# Fitting a minibinder to ribosomal protein uL22

An arginine projects from a helix of bacterial large ribosomal subunit protein uL22, offering a binder both a charged tip and a long, partly nonpolar stem. Beside it lies a patch of isoleucine, leucine and methionine.

Target sequence: MEAKAIAKGLRLSPIRARLVADMIRGKSVQEALTILNNVNNKSARLTKKVLDSAIANAVNNNGADAATLYVKEARVDAGPVMKRHFFDSRSHIGHRDHRTSHIVIVVATKN

Starting minibinder: DDDDDEAIDRLIALLTRLIRSGASKEEIQAALQRLADEMPDSGFLQLFAASFDGMNIDDLVRALRDQ

Folding the sequences together gives this model.
């Protein structure tokens, strides 16, 4: 049994989000939540929301027991990049690429 | 707390350099532990270093090679 949640277009650096995703991949959902609660940054907070959604999908749609779930997949895809919208601006002070990320979390029953 | 931004930036720089040079996972583990030792107050870096041995890093490797 598995369930998925996806968040698209998150205002996150894909590389920073991948560091968080790598830490939780393969962990039980309890261990993953503990990790995410101990990492005090935006990537962890948004990743936790996606994980919570995947857990809820497993529980609500498939009747899963959360205690049996683990993070089967934690993937970050680069979303749209808005680097070139500053063509209309001469501002280069404090330049920021508007990078976005898609976070995909799949939870499944442990073997 | 976002106090880990410098540690995360240094971690990304370390990983990018080592992955692009073809370092083994074992070489990356050793360098990661040295960085964690240099910044003992970074909770993120301590946790990342402790997790690294069991980590599947294929997606991270691909991302850092491709930018």
């Amino acid at each position: 049994m598995e369930a998925k949640a996806i968040a698209k277009g998150l205002r996150l650096s894909p590389i920073r989000a991948r560091l968080v995703a790598d830490m939780i991949r393969g962990k039980s959902v309890q261990e993953a939540l503990t990790i995410l609660n101990n990492v005090n940054n935006k990537s962890a907070r948004l990743t936790k929301k996606v994980l919570d959604s995947a857990i809820a999908n497993a529980v609500n749609n498939n009747g899963a027991d959360a205690a049996t779930l683990y993070v089967k997949e934690a993937r970050v895809d680069a979303g749209p990049v808005m680097k070139r919208h500053f063509f209309d601006s001469r501002s280069h002070i404090g330049h920021r690429d508007h990078r976005t990320s898609h976070i995909v979390i799949v939870v499944a029953t442990k073997n | 707390d976002d106090d880990d931004d410098e540690a995360i930036d240094r971690l990304i720089a370390l990983l990018t350099r080592l992955i692009r040079s073809g370092a083994s996972k074992e070489e990356i583990q050793a360098a990661l532990q040295r960085l964690a030792d240099e910044m003992p107050d970074s909770g993120f870096l301590q946790l990342f270093a402790a997790s690294f041995d069991g980590m599947n890093i294929d997606d991270l490797v691909r991302a850092l090679r491709d930018q």

All structures and binding outcomes here come from computation, not measurement.

That arginine is target R16. In the 67-residue starting binder, D5 and D9 of helix 1 form salt bridges with it, while I12, F44 and F48 gather around target L19. Residues belong to the binder unless marked as the target's. Each variant is built on and compared with the reference, the best design so far.

## 1. I12F/A63V

What follows from larger side chains in helices 1 and 4?

Prediction: The variant is predicted to bind far worse. In the reference, I12 rests against target I15 and L19, while A63 only grazes the target. No reliable binding arrangement emerges afterward. Phenylalanine may crowd the patch, but its effect cannot be separated from that of valine.

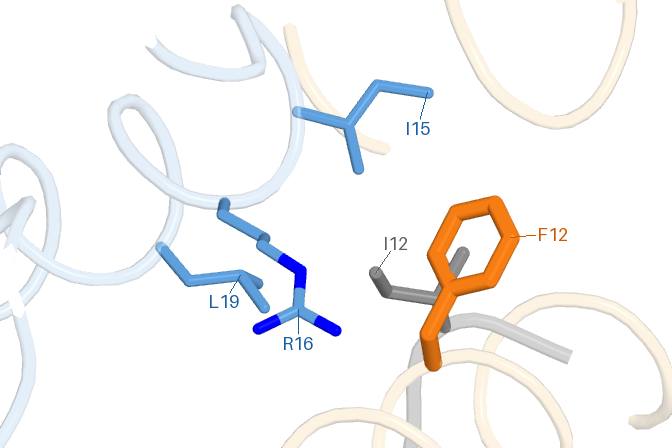
I12F beside target I15, R16 and L19, with the old side chain gray, the new one orange and target residues blue. Throughout, dashed lines are the polar contacts of just the one model drawn; some don't hold up in repeat predictions, and the text doesn't count them.

## 2. D2H/L60R

How do histidine near the N terminus and arginine in helix 4 fare?

Prediction: Predicted affinity falls. Position 60 trades packing against target L19 for a salt bridge with target D22, but also presses against the like-charged target R18. F44 loses target L19, and position 2 loses its faint contacts. Repulsion and lost packing plausibly outweigh the new bridge.

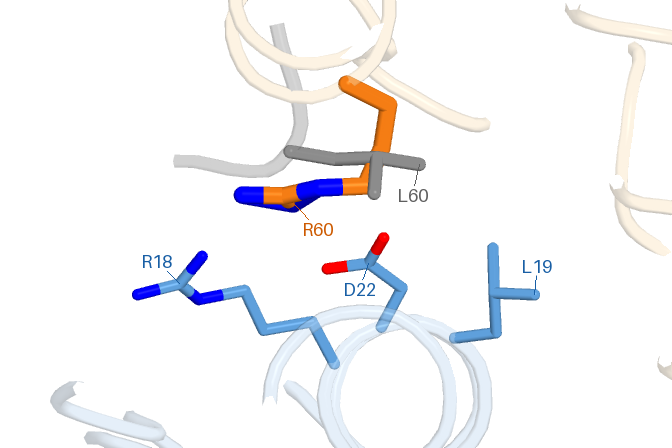
L60R with target R18, L19 and D22.

## 3. F44L/L60H

What if helix 3 loses a ring and helix 4 gains one?

Prediction: This is a poorer predicted binder. Both original residues meet target L19, and F44 also covers target M23 and V39. The variant's placement is uncertain, but a smaller leucine and a polar histidine may suit this greasy surface less well.

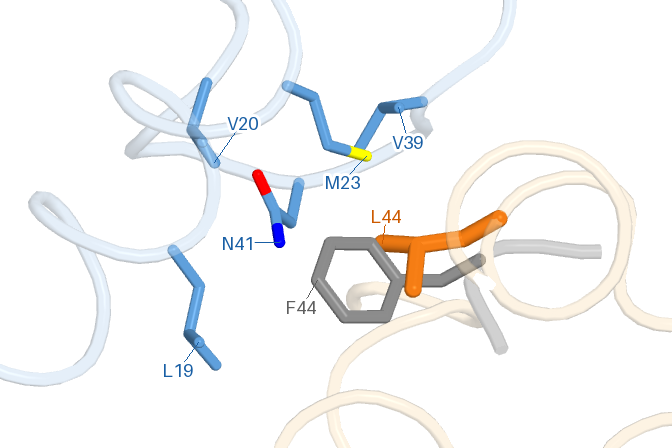
F44L among target L19, V20, M23, V39 and N41.

## 4. D1T/D2N

Does neutralizing the first two side chains matter?

Prediction: The pair is predicted to be neutral. Both loop aspartates only brush the region around target N40, and their replacements make no lasting contact, so there seems little to lose.

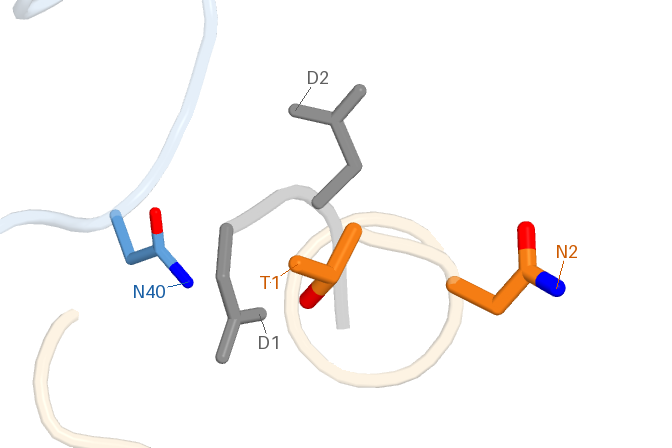
D1T/D2N near target N40, with the old binder overlaid on the new pose.

## 5. L47S

What does serine do in place of a helix 3 leucine?

Prediction: Predicted affinity rises, and L47S enters the reference. L47 lies against target M23 and I35, whereas serine merely skims them. Elsewhere, D4 gains a backbone-to-backbone hydrogen bond with target N40. The smaller side chain may let the binder settle differently, repaying the lost packing.

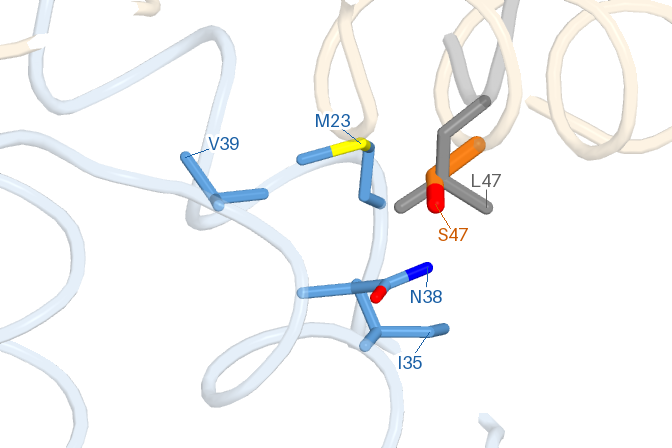
L47S with target M23, I35, N38 and V39.

## 6. D5W/F44V

How does tryptophan in helix 1 combine with valine in helix 3?

Prediction: The combination is predicted to be strongly deleterious. It removes the aspartate paired with target R16 and the ring spanning target L19, M23 and V39. No dependable complex is modelled, and either loss could be responsible.

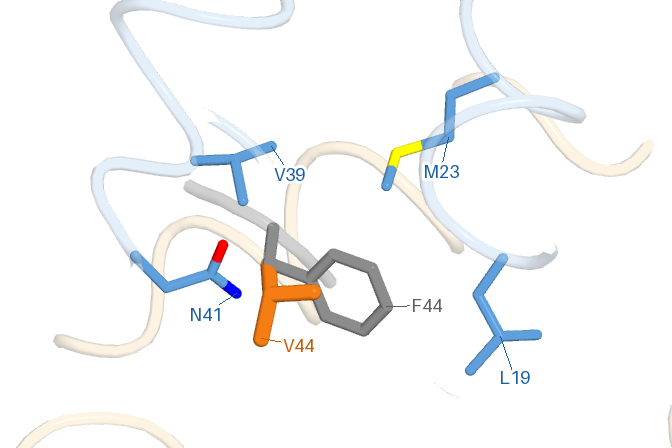
F44V with target L19, M23, V39 and N41.

## 7. S51A

What is a hydroxyl in helix 3 worth?

Prediction: Predicted binding stays about the same. S51 hydrogen-bonds to target K27, while alanine has only glancing contact with target M23 and K27. Such a bond may add little because water can satisfy lysine equally well. The reference keeps serine.

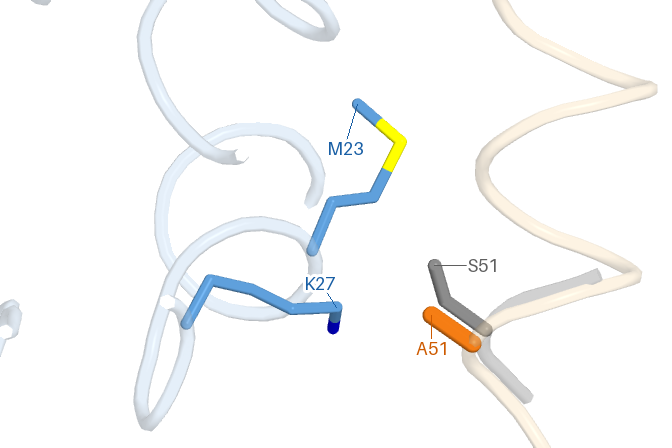
S51A beside target M23 and K27.

## 8. F48Y/M55I

What comes of tyrosine in helix 3 and isoleucine in the following loop?

Prediction: This better predicted binder becomes the reference. Y48 preserves the ring's packing against target L19 and M23, and I55 keeps target D22 while releasing target M23. S51 now meets that methionine, and Q67 reaches target I15 and hydrogen-bonds to target R99, although I8 and L60 lose some packing. The benefit may lie in this rearrangement, and neither change can claim it alone.

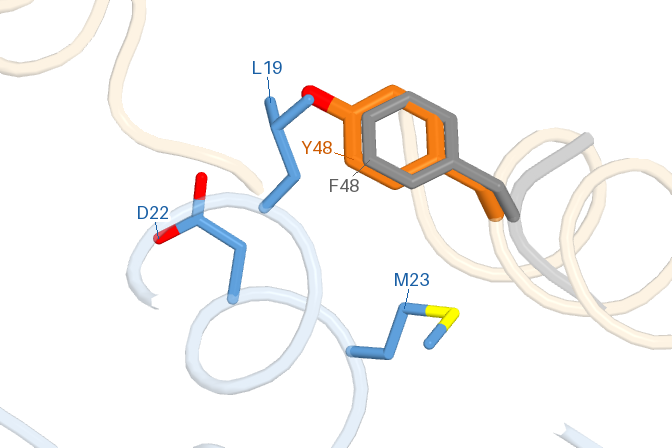
F48Y with target L19, D22 and M23.

## 9. D5Y/I55N

What happens with tyrosine in helix 1 and asparagine in the loop after helix 3?

Prediction: Predicted affinity falls sharply. Y5 cannot replace the salt bridge to target R16, and N55 leaves target D22. The binder shifts, losing N-terminal contacts with target N40, N41 and R45. New contacts, including a hydrogen bond from Y48 to target D22, apparently fail to compensate.

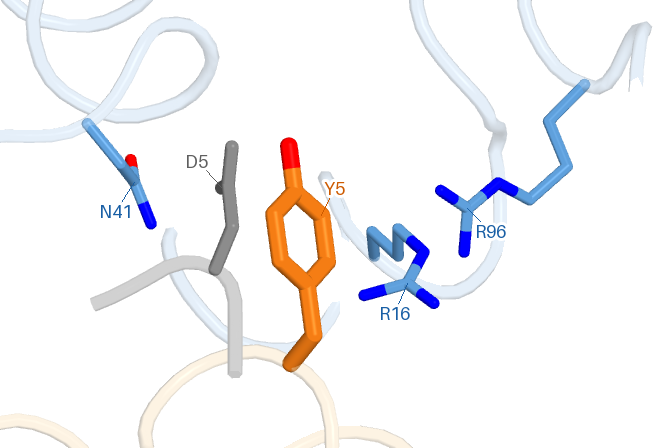
D5Y with target R16, N41 and R96.

## 10. Q46R

Does an added positive charge in helix 3 make a difference?

Prediction: The change is predicted to be neutral and is not kept. Neither side chain steadily engages the target. The hydrogen bond from Q67 to target R99 disappears, suggesting that it contributes little.

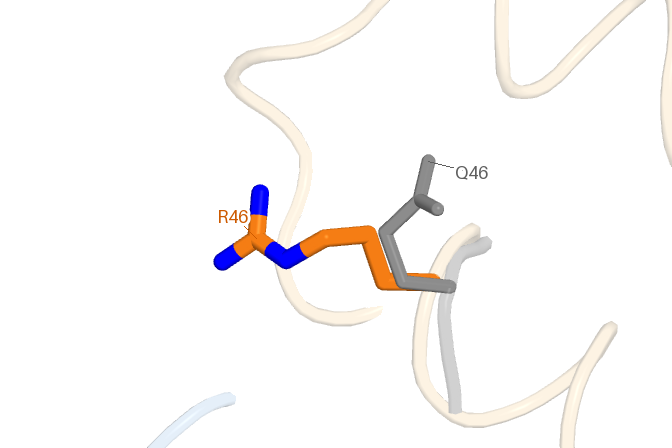
Q46R, with no target residue near enough to draw.

## 11. D9Y/Q67Y

How do tyrosines in helix 1 and at the C terminus perform?

Prediction: The variant is a much poorer predicted binder. Y9 gives up the salt bridge with target R16, while Y67 retains target I15 but not the bond to target R99. N-terminal links to target N40 and R45 also vanish. Since variant 10 tolerates losing the bond to target R99, removing D9 is the likelier cause, though it is not isolated.

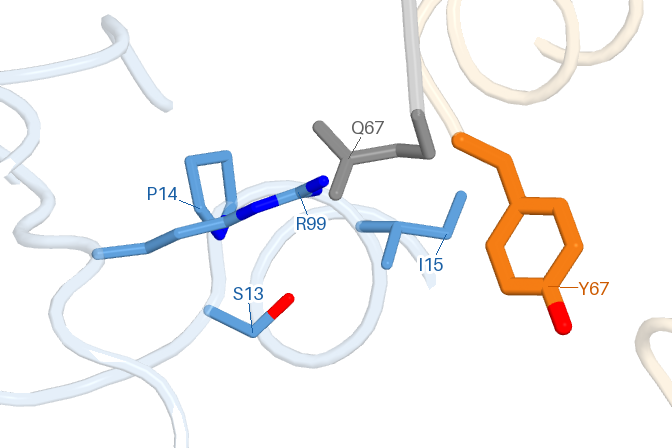
Q67Y with target S13, P14, I15 and R99.

## 12. I8L/L15F

What results from two nonpolar swaps within helix 1?

Prediction: The design is predicted to bind worse. L8 lies along target R16 as isoleucine does, and binder position 15 loses only a marginal contact with target L19. These contacts do not explain the decline.

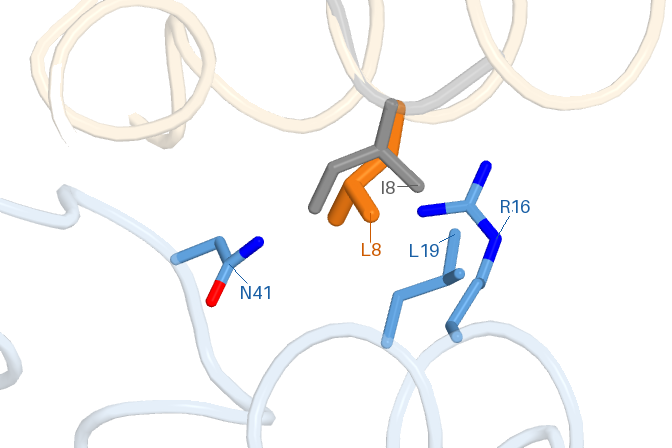
I8L with target R16, L19 and N41.

## 13. I55L/Q67R

What about a loop leucine together with a C-terminal arginine?

Prediction: Predicted affinity drops steeply. L55 scarcely reaches target D22, R67 leaves target I15 and R99, and S51 loses target M23. L11 and L60 gain packing against target L19 without rescuing the design. Altered branching at position 55 or repulsion from target R99 could contribute.

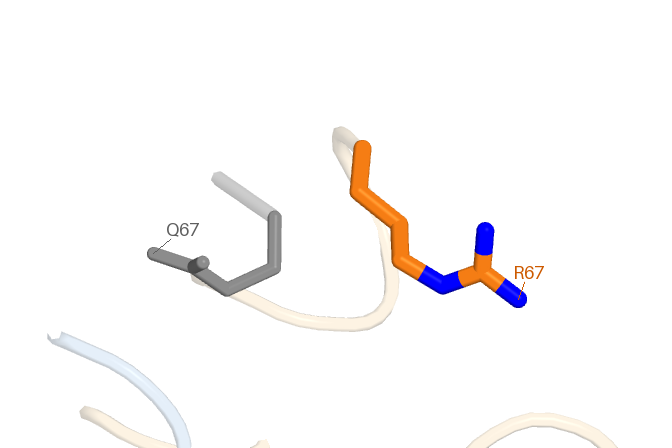
Q67R, with the old binder overlaid on the new pose and no target residue close enough to show.

## 14. D1S/G54S

How do serines at the N terminus and in helix 3 affect the design?

Prediction: Together they are predicted to be beneficial, and both join the reference. S1 grazes target N40 as aspartate does, and S54 comes just within reach of target K27. Contacts explain little here, although replacing flexible glycine might steady the helix.

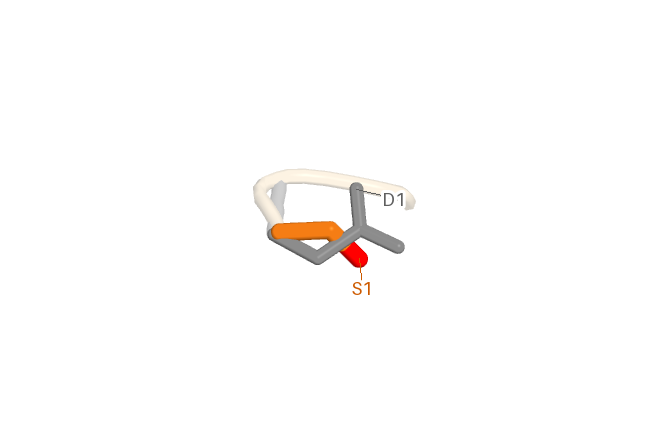
D1S, with no target residue within drawing distance.

## 15. D9T/L11N

What if two helix 1 positions become polar and uncharged?

Prediction: Binding is predicted to be far worse. Threonine lacks the charge that pairs D9 with target R16, and no trustworthy placement emerges. L11 has only slight contact with target L19, so any harm from asparagine might instead involve the binder's own fold.

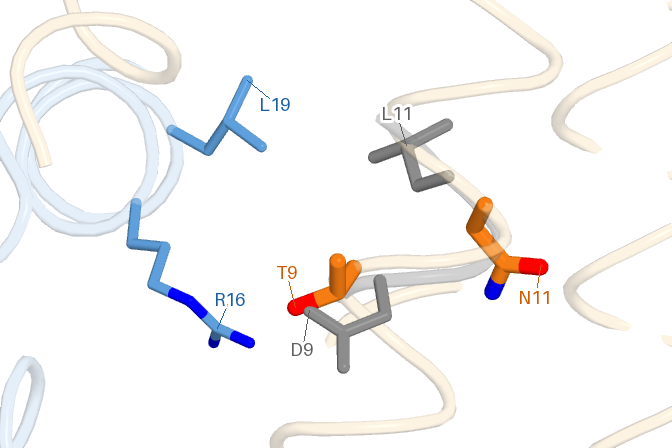
D9T/L11N near target R16 and L19, with the variant overlaid on the earlier design's pose.

## 16. I55M/R62E

What does restoring the loop methionine do alongside a charge reversal in helix 4?

Prediction: The result is a poorer predicted binder. M55 adds target M23 to its contact with target D22, and L11 and L60 gain target L19, but A63 loses target R18. Position 62 has no steady target contact in either form. Added packing does not ensure improvement, and the cause remains unclear.

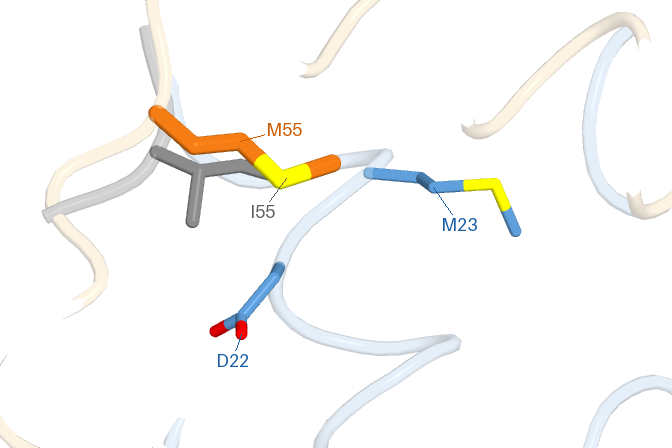
I55M beside target D22 and M23.

## 17. D5R/G43L

How does a charge reversal in helix 1 combine with leucine in helix 3?

Prediction: The pair is predicted to be highly deleterious. L43 gains packing against target N38, but R5 loses the salt bridge and hardly meets target R16. D2 and D4 lose links to target N40, N41 and R45. Like charges or the added bulk may displace the N terminus.

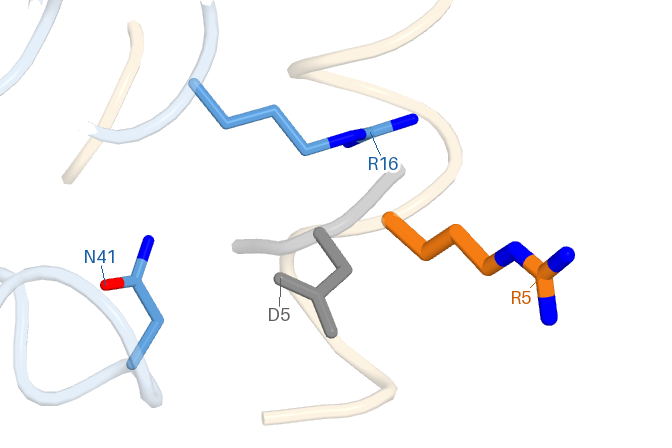
D5R with target R16 and N41.

## 18. I8T/L64V

What follows from smaller, branched residues in helices 1 and 4?

Prediction: The variant is predicted to bind better and becomes the reference. T8 stays against target R16 and adds a hydrogen bond to target N41, while V64 draws back from target I15. I12 gains contact with target R16, although the D5 salt bridge is lost and A63 leaves target R18. Threonine's methyl and hydroxyl plausibly suit this partly polar spot, but valine may share the credit.

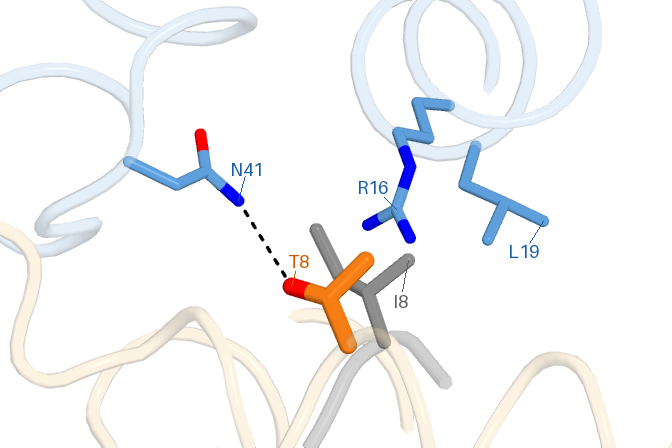
I8T with target R16, L19 and N41.

## 19. D3Y

What does an aromatic ring do in the N-terminal loop?

Prediction: Predicted affinity is essentially unchanged, so the reference stands. Either side chain only skims target N40. D2 gains packing there as D4 loses its backbone-to-backbone bond, perhaps an even trade.

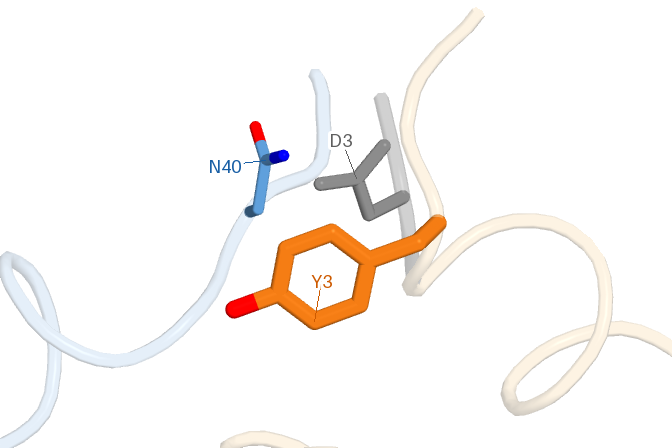
D3Y beside target N40.

## What the target wants

The best design is variant 18, which carries D1S/I8T/L47S/F48Y/G54S/M55I/L64V. It is predicted to bind far better than the start, with a confidently modelled interface.

Final sequence: SDDDDEATDRLIALLTRLIRSGASKEEIQAALQRLADEMPDSGFLQSYAASFDSINIDDLVRAVRDQ

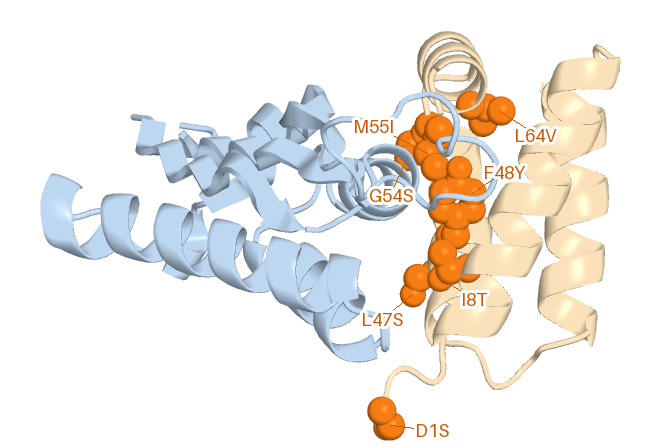
The final complex, with the target pale blue, the binder pale orange and side chains that differ from the start as orange spheres.

The predictions favor nonpolar cover for target I15, L19, M23 and V39, supplied by isoleucine at binder position 12, phenylalanine at 44 and an aromatic ring at 48. Nearby, small residues suit: serine is preferred to leucine at 47, the only gain traced to a single change, and serine or alanine serves at 51. The best designs hold I55 against target D22 and Q67 against target I15.

Around target R16, the predictions favor aspartate at 9 and a residue at 8 that can both pack and hydrogen-bond to target N41. D2 and D4 extend the interface to target R45 and N40. Aspartate also remains the safest choice at 5, although its salt bridge is absent from the best design.

The predictions disfavor bulky or positive residues at 5, loss of charge at 9, a ring at 12, smaller side chains at 44 and polar or charged ones at 60. Each of these appears only alongside a second change, so they are cautions rather than separately established rules.